User: The target is the chemosensory pili system protein ChpA from Thermosporothrix.

Target sequence: MQRPIVVIDDSPTIRKILEVTLRRAGYPVTTFPDGVLALKTLLNEPVEPIPSLFILDIDLPQMNGFEIARYLKKKPVLSEVPLLFISRHCGVVQRLKARLLGAHSFLTKPFTTTCITATVSTLFQEIHNDEQTNSGPIVH

Starting minibinder sequence: QEDEEEEEAEEEAEILEEMRELMKLAEKKEKKFERAMKKAKSDAERRAIERALAAVIRAFEKQHDKLIDKLFQ

Here is the predicted structure of the unmutated complex.
Amino acid sequence: MQRPIVVIDDSPTIRKILEVTLRRAGYPVTTFPDGVLALKTLLNEPVEPIPSLFILDIDLPQMNGFEIARYLKKKPVLSEVPLLFISRHCGVVQRLKARLLGAHSFLTKPFTTTCITATVSTLFQEIHNDEQTNSGPIVH
Amino acid sequence: QEDEEEEEAEEEAEILEEMRELMKLAEKKEKKFERAMKKAKSDAERRAIERALAAVIRAFEKQHDKLIDKLFQ
Repeated sequence: MQRPIVVIDDSPTIRKILEVTLRRAGYPVTTFPDGVLALKTLLNEPVEPIPSLFILDIDLPQMNGFEIARYLKKKPVLSEVPLLFISRHCGVVQRLKARLLGAHSFLTKPFTTTCITATVSTLFQEIHNDEQTNSGPIVH
Repeated sequence: QEDEEEEEAEEEAEILEEMRELMKLAEKKEKKFERAMKKAKSDAERRAIERALAAVIRAFEKQHDKLIDKLFQ
């Protein structure tokens, strides 16, 4: 079974947009409406299939996406899964938090379907290439 | 059996509310660093602010980790 992209976002509209867009681009997708449910599901049993990517909304009302990501990375089978954060804005604090987590990318809402598919494709290519270089500083 | 489920749901709700309050406190303190960064006049000053901010972030992350661990004991 192909490894799904896992989406955690409390907006049903955003979840549907991501699900449809990414599935049409050939990626299997699983969505969760909140982080507690996602963690309970992902940690209750052996994780199979292991996700290929986490797409996390950082603006969740009860547990922000950065904290969900920190907990996911504590589990060995999930620690290598790349992270893409979605946010309504990307300020200095959010960029620093993402850098401290080793996040692979950010998307700012609102985003187009073209933007999401390009970002995910680029992210998977960059992961493939990271073995040639050690981690470098985030440059903007 | 149902009493145990209600007690666990109440405990979970209390932990989540505590996490929300922690998040609010962190945002308030972090906002001061956003303002300080906008006022910074040199790269050295920006790096010093960033180091202090990273320390604050890590301190709140430790507190948040304790709360998350309670959810998944």

Advisor: Every structure and outcome here is a computed prediction, with no lab measurement behind it.

User: Does the binder mutation I57→A reduce affinity for the target?

Advisor: Yes, predicted affinity falls. I57, on the binder's second helix, rests against target L96, K97 and L100, and with alanine the binder has no reliable placement. A methyl group is probably too small to cover this largely hydrophobic patch. The starting sequence remains the working design.

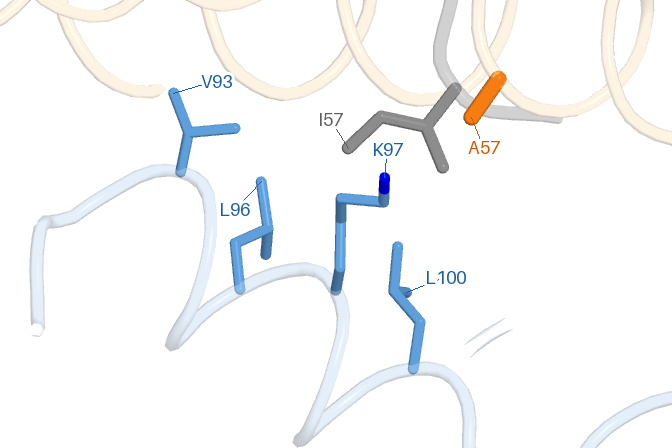
I57→A near target V93, L96, K97 and L100, with the old side chain gray, the new one orange and target residues blue. Dashes in these pictures mark polar contacts in a single prediction; the text counts only contacts that most of the models share.

User: Does E12→L/E30→Y/D65→N favour binding or disfavour it?

Advisor: It strongly disfavours predicted binding and is dropped. All three acids form salt bridges: first-helix E12 and E30 with target K40 and K97 respectively, and second-helix D65 with target R70 and K74. The variant finds no convincing bound position. Lost charge pairing is a plausible cause, though no single mutation can be blamed.

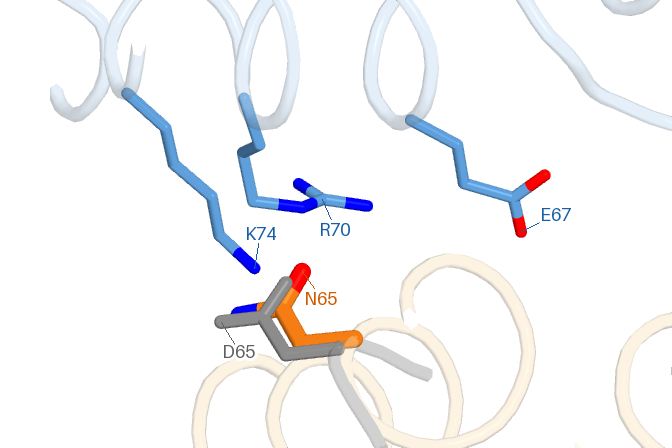
D65→N beside target E67, R70 and K74.

User: Does the R46→Y variant lose affinity?

Advisor: No, it gains predicted affinity, and Y46 enters the working design. The arginine, on the second helix, has no steady target contact, while tyrosine just grazes target V92. Binder E34 and L53 also stop packing against target V93, so the contacts don't really explain the gain.

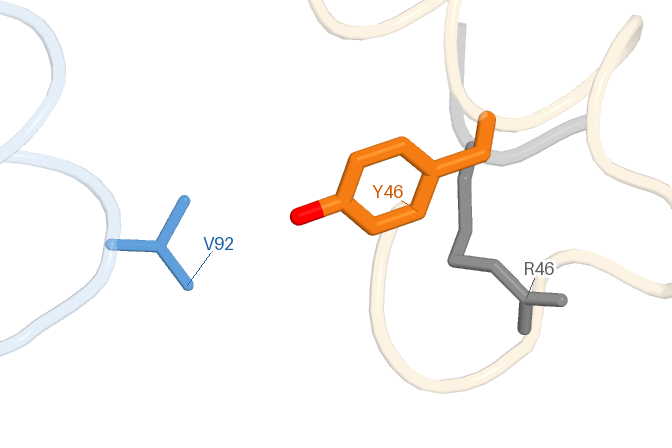
R46→Y beside target V92.

User: Hypothetically, would L53→F make binding worse or better?

Advisor: Far worse, by prediction, so leucine stays. L53, on the second helix, nestles against target L96, whereas the phenylalanine variant cannot be placed with confidence. The rigid ring may not fit a space that suits leucine.

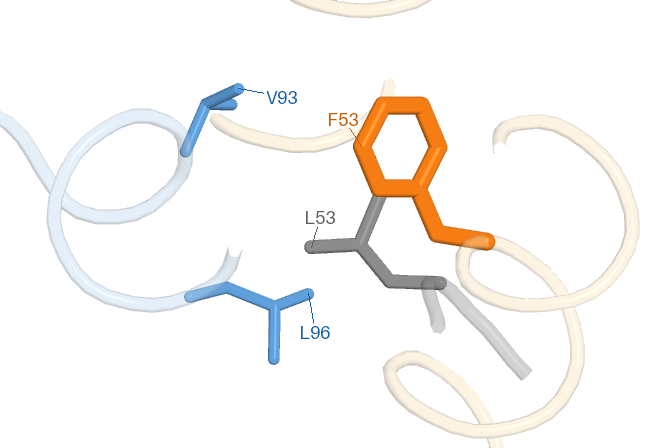
L53→F with target V93 and L96.

User: Sort I68→A into one of three bins: stronger binder, weaker binder or no change.

Advisor: Stronger binder, as modelled, and A68 is kept. Near the end of the second helix, isoleucine touches target M63 and Y71, while alanine retains only Y71. Binder H64 now meets target M63 and hydrogen bonds to the backbone of target Q62. Binder M23 shifts from target N64 to E67, and binder D65 loses its bridge to target K74. The smaller side chain may let the helices settle more comfortably.

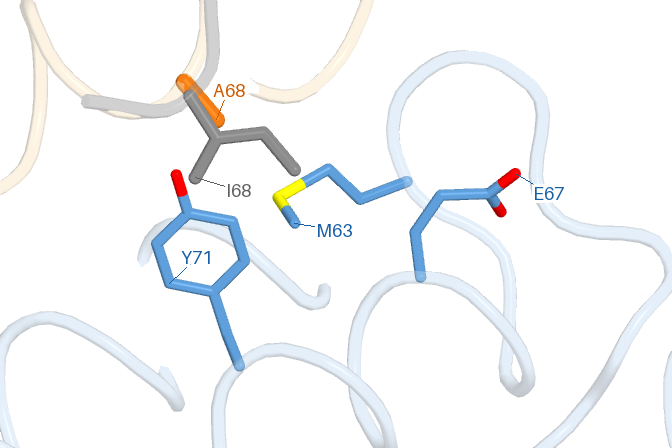
I68→A among target M63, E67 and Y71.

User: Does R58→N/E61→L give the target a stronger partner than the working design?

Advisor: Yes, a stronger predicted partner, and both second-helix mutations carry forward. R58 lies against target L100, while asparagine only skims target R70 and L100. Position 61 gives up its salt bridge to target R70, but leucine packs against both R70 and E67. Binder A54 also gains contact with target L100, and binder H64 a hydrogen bond to target E67. Leucine may suit the carbon stems of those charged residues while removing an acid near E67, but this round doesn't separate the two mutations.

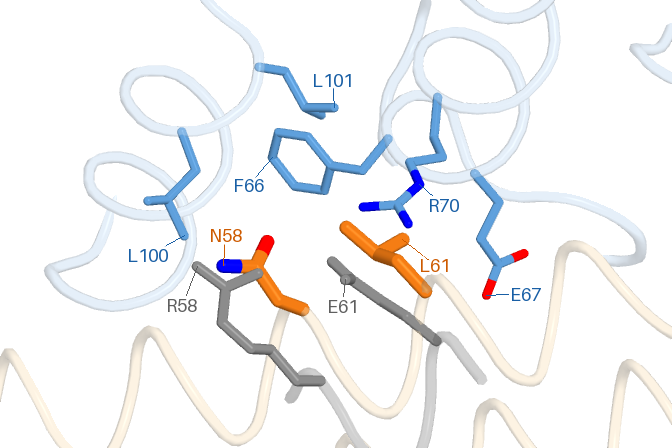
R58→N/E61→L with target E67, R70 and L100.

User: Does A54→L/K62→D reduce affinity?

Advisor: No, computed affinity stays about the same, and the working design is unchanged. On the second helix, D62 forms a salt bridge with target R70, which lysine hardly reaches. Position 54 switches from target L100 to L96, and binder I57 loses contact with both. A gain and a loss may be cancelling.

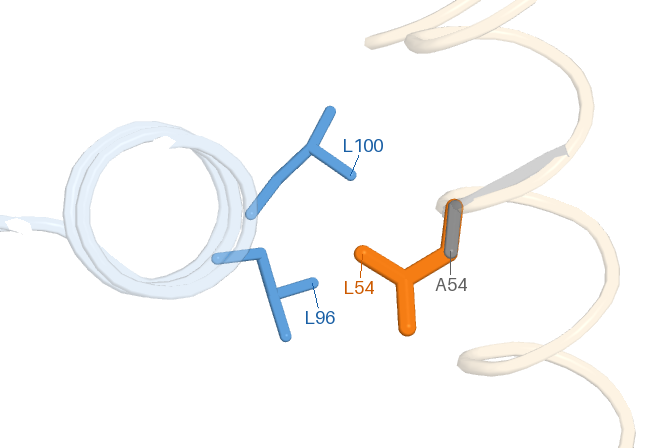
A54→L beside target L96 and L100.

User: Does E12→N/E34→V/L53→Y favour binding or disfavour it?

Advisor: It heavily disfavours modelled binding and is discarded. Beforehand, E12 pairs with target K40, first-helix E34 leans on target V93, and L53 meets target L96. Afterwards, no dependable complex emerges. Tyrosine at 53 is a suspect, given the phenylalanine result, but the other mutations may contribute.

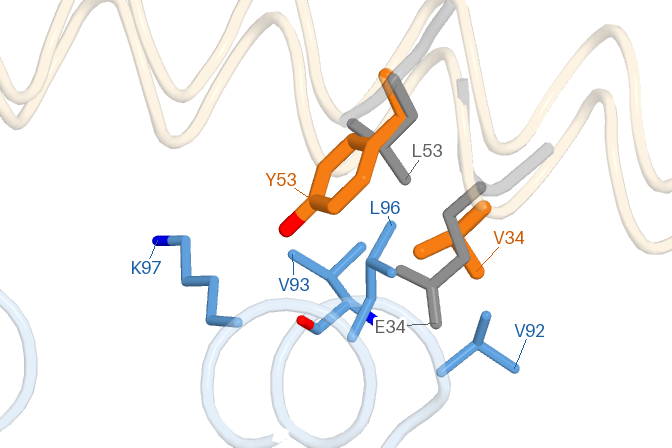
E34→V/L53→Y laid onto the earlier design's pose, with target V92, V93, L96 and K97.

User: Does L53→F lose affinity in the current working design?

Advisor: Yes, much predicted affinity is lost again, so L53 remains. This time the binder can be placed, and phenylalanine touches target V93 instead of L96. That suggests this position needs a particular shape as well as hydrophobicity.

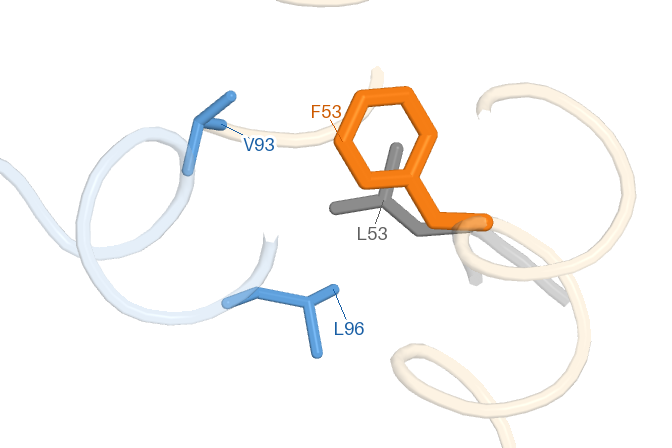
L53→F near target V93 and L96.

User: Would A54→L alone make binding worse or better?

Advisor: Worse, in the prediction, so alanine stays. Leucine again trades target L100 for L96, and binder I57 loses both. Binder L61 also leaves target E67. The added bulk appears to displace useful packing, and the comparison suggests that K62→D offsets this cost when the two are paired.

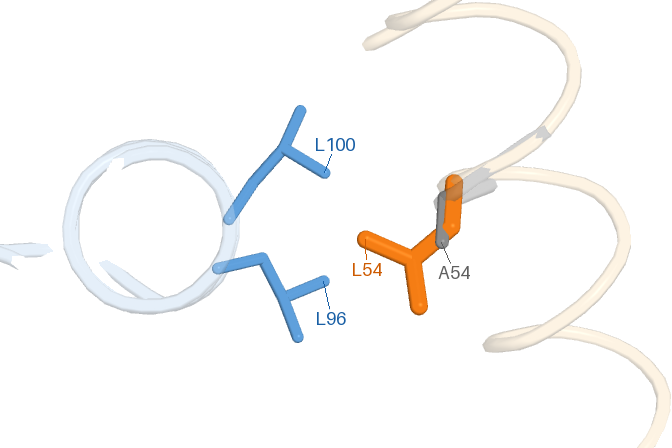
A54→L with target L96 and L100.

User: Where does E12→Q/L61→I belong: stronger binder, weaker binder or no change?

Advisor: A much weaker binder, as computed, and neither mutation is kept. E12 bridges to target K40 and L61 covers target E67 and R70, but the variant's placement is too uncertain to describe. Isoleucine branches close to the backbone and may fit this helical site poorly, although the lost charge at 12 could also matter.

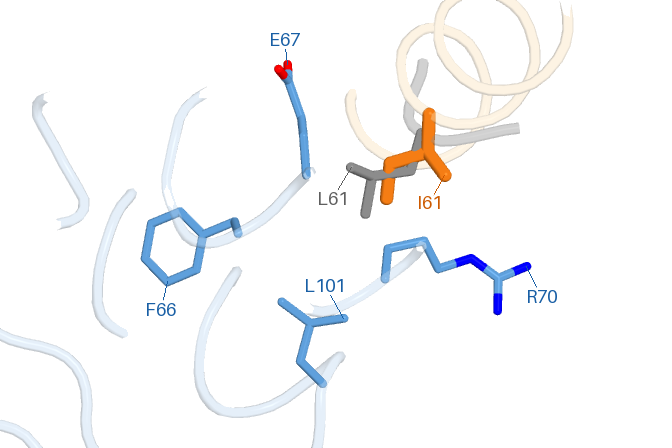
L61→I among target F66, E67, R70 and L101.

User: Does D65→Y give the target a stronger partner?

Advisor: No, a weaker one is predicted, and D65 stays. Aspartate forms a salt bridge with target R70 and touches target Y71. Tyrosine lies against target Y71 and K74 but loses the bridge. Ring packing seems a poor substitute for negative charge beside these basic residues.

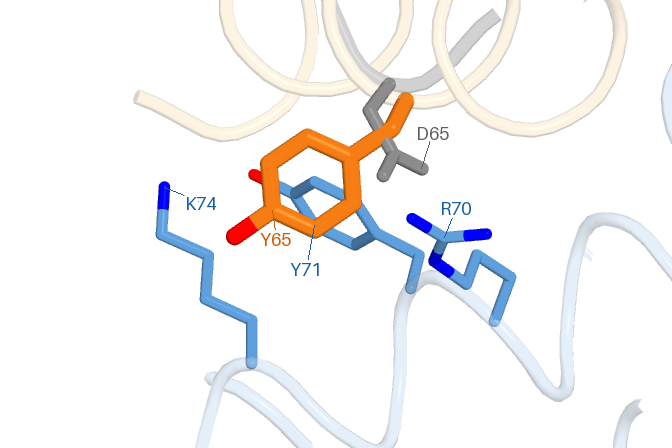
D65→Y beside target R70, Y71 and K74.

User: Does E30→D/I57→T/D69→V reduce affinity?

Advisor: Yes, expected affinity drops sharply, and the set is rejected. E30 reaches target V93 and K97, and I57 covers target L96, K97 and L100. D69, late in the second helix, hydrogen bonds to target Y71 and pairs with target K74. The variant has no trustworthy bound structure. A shorter acid, a polar group in a hydrophobic patch and a missing charge could each hurt.

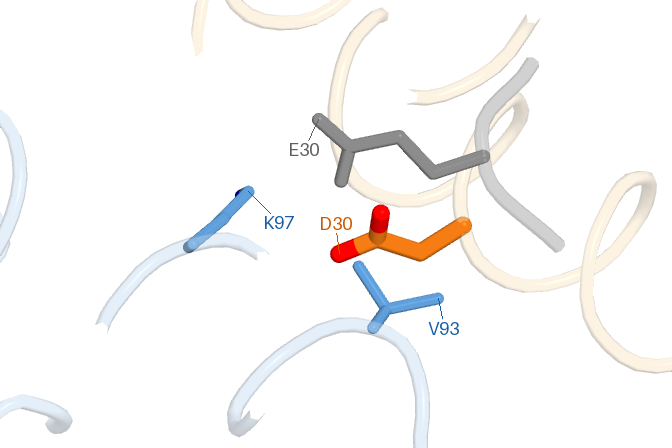
E30→D laid onto the earlier design's pose, with target V93 and K97.

User: Is binding favoured or disfavoured by M19→K/L61→I/D65→L?

Advisor: Strongly disfavoured in the prediction, so none is adopted. On the first helix, position 19 exchanges packing against target M63 for a salt bridge to target E67. I61 keeps target R70 but loses E67, and L65 touches target R70 and Y71 without aspartate's charge pairing. The new bridge apparently cannot repay the combined losses.

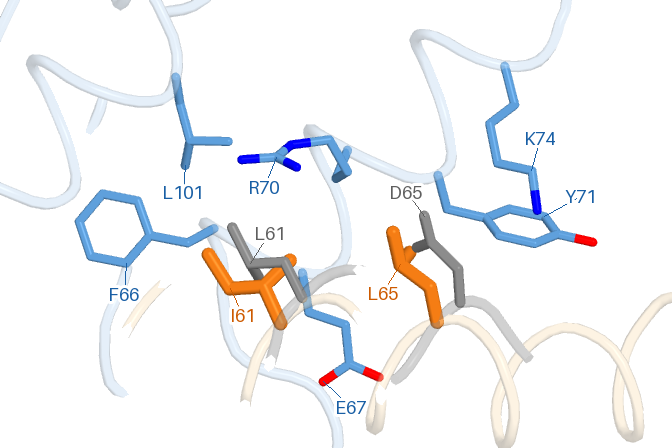
L61→I/D65→L with target E67, R70, Y71 and K74.

User: Does the E50→D variant lose affinity?

Advisor: Yes, the predicted loss is large, and E50 stays. This second-helix glutamate rests on target L96 and forms a salt bridge with target R99. With aspartate, no clear binding arrangement is found. The charge is unchanged and the side chain is one carbon shorter, so reach probably matters.

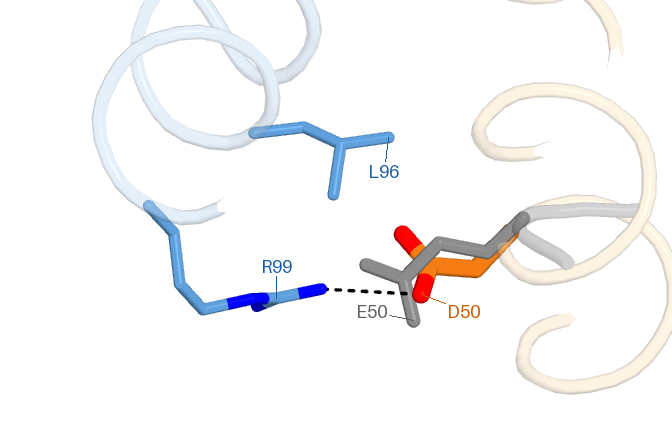
E50→D beside target L96 and R99.

User: Would E12→Q/Q73→M make binding worse or better?

Advisor: Neither, as modelled, so the working design stands. Q12 replaces the salt bridge to target K40 with a hydrogen bond, and the binder's terminal residue 73 only brushes target Y71 either way. This tolerance points to L61→I as the likelier problem in E12→Q/L61→I.

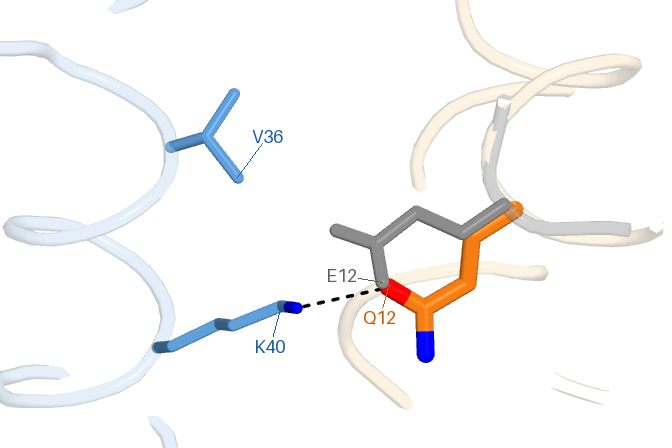
E12→Q near target V36 and K40.

User: Sort E34→H/L53→G: stronger binder, weaker binder or no change?

Advisor: A far weaker predicted binder, which is set aside. E34 and L53 contact target V93 and L96 respectively, and the variant cannot be reliably positioned. Glycine removes a hydrophobic side chain and tends to destabilise helices, a plausible cause, though histidine's share is unknown.

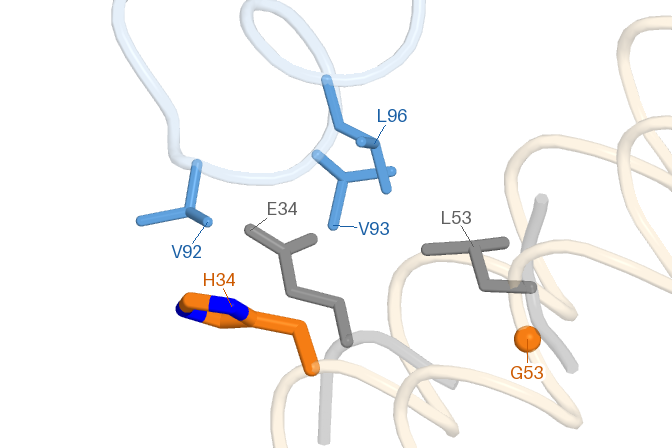
E34→H/L53→G with target V92, V93 and L96.

User: Does A54→I give the target a stronger partner?

Advisor: No, a weaker one by prediction, so A54 remains. Isoleucine keeps alanine's contact with target L100 and adds L96, but binder E50 loses its own packing against L96. As with leucine, a larger residue here seems to crowd out a neighbour.

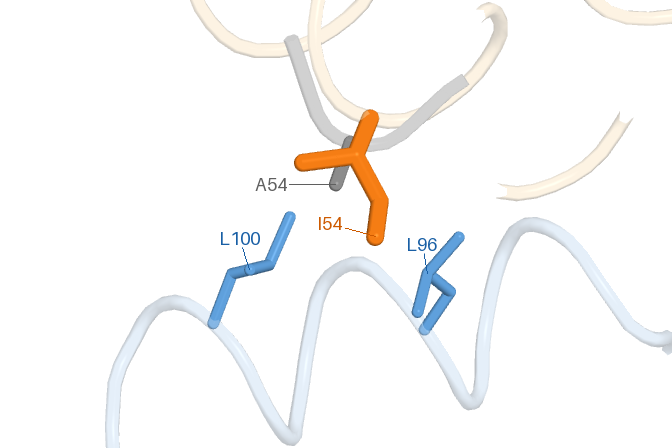
A54→I beside target L96 and L100.

User: Does R20→K/M23→S/K62→D reduce affinity?

Advisor: No, it raises predicted affinity, and all three join the working design. On the first helix, position 20 stays at the fringe of target Q62, while position 23 swaps packing against target N64 for a serine hydrogen bond to target E67. D62 forms a salt bridge with target R70, which also gains a hydrogen bond from binder N58. Better polar pairing probably helps, but no mutation can take sole credit.

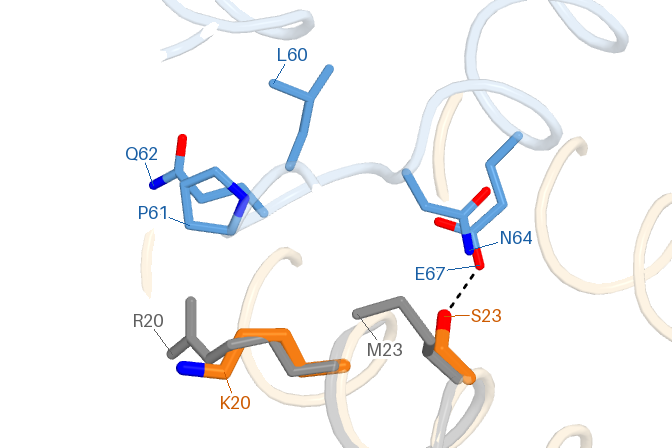
R20→K/M23→S near target P61, Q62, N64 and E67.

User: Which design comes out best overall?

Advisor: The one carrying R20→K/M23→S/R46→Y/R58→N/E61→L/K62→D/I68→A. It is predicted to bind far better than the start, with a confidently modelled interface.

Final sequence: QEDEEEEEAEEEAEILEEMKELSKLAEKKEKKFERAMKKAKSDAEYRAIERALAAVINAFLDQHDKLADKLFQ

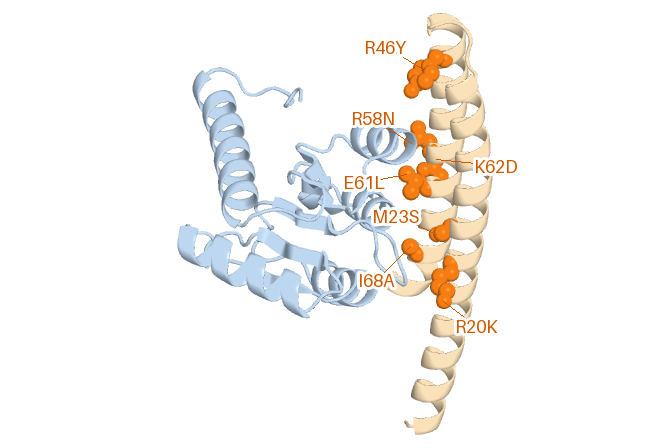
The final complex, with the target pale blue, the binder pale orange and side chains that differ from the start as orange spheres.

User: What does this target want from a binder?

Advisor: Around target L96 and L100, the predictions favour closely fitted aliphatic side chains: leucine at binder position 53, isoleucine at 57 and a small alanine at 54. Beside them, binder E50 seems to need glutamate's full length to reach target R99. Binder E30 similarly pairs with target K97, though it is never changed alone.

Around target R70, Y71 and K74, they favour acids at binder positions 62, 65 and 69, with alanine at 68. Leucine at 61 and asparagine at 58 are supported as a pair. Binder S23 and H64 supply hydrogen bonds to target E67, while binder M19 and F72 cover target M63, with F72 extending to target V36, L39 and Y71. The roles of H64 and F72 rest on modelled contacts alone. Opposite target K40, binder position 12 appears to accept glutamate or glutamine.

The predictions argue against an aromatic ring at binder position 53, extra bulk at 54, shortening 50 or 57, losing the acid at 65 and, probably, isoleucine at 61. They favour side chains that fit their own site while leaving their neighbours room to reach the target.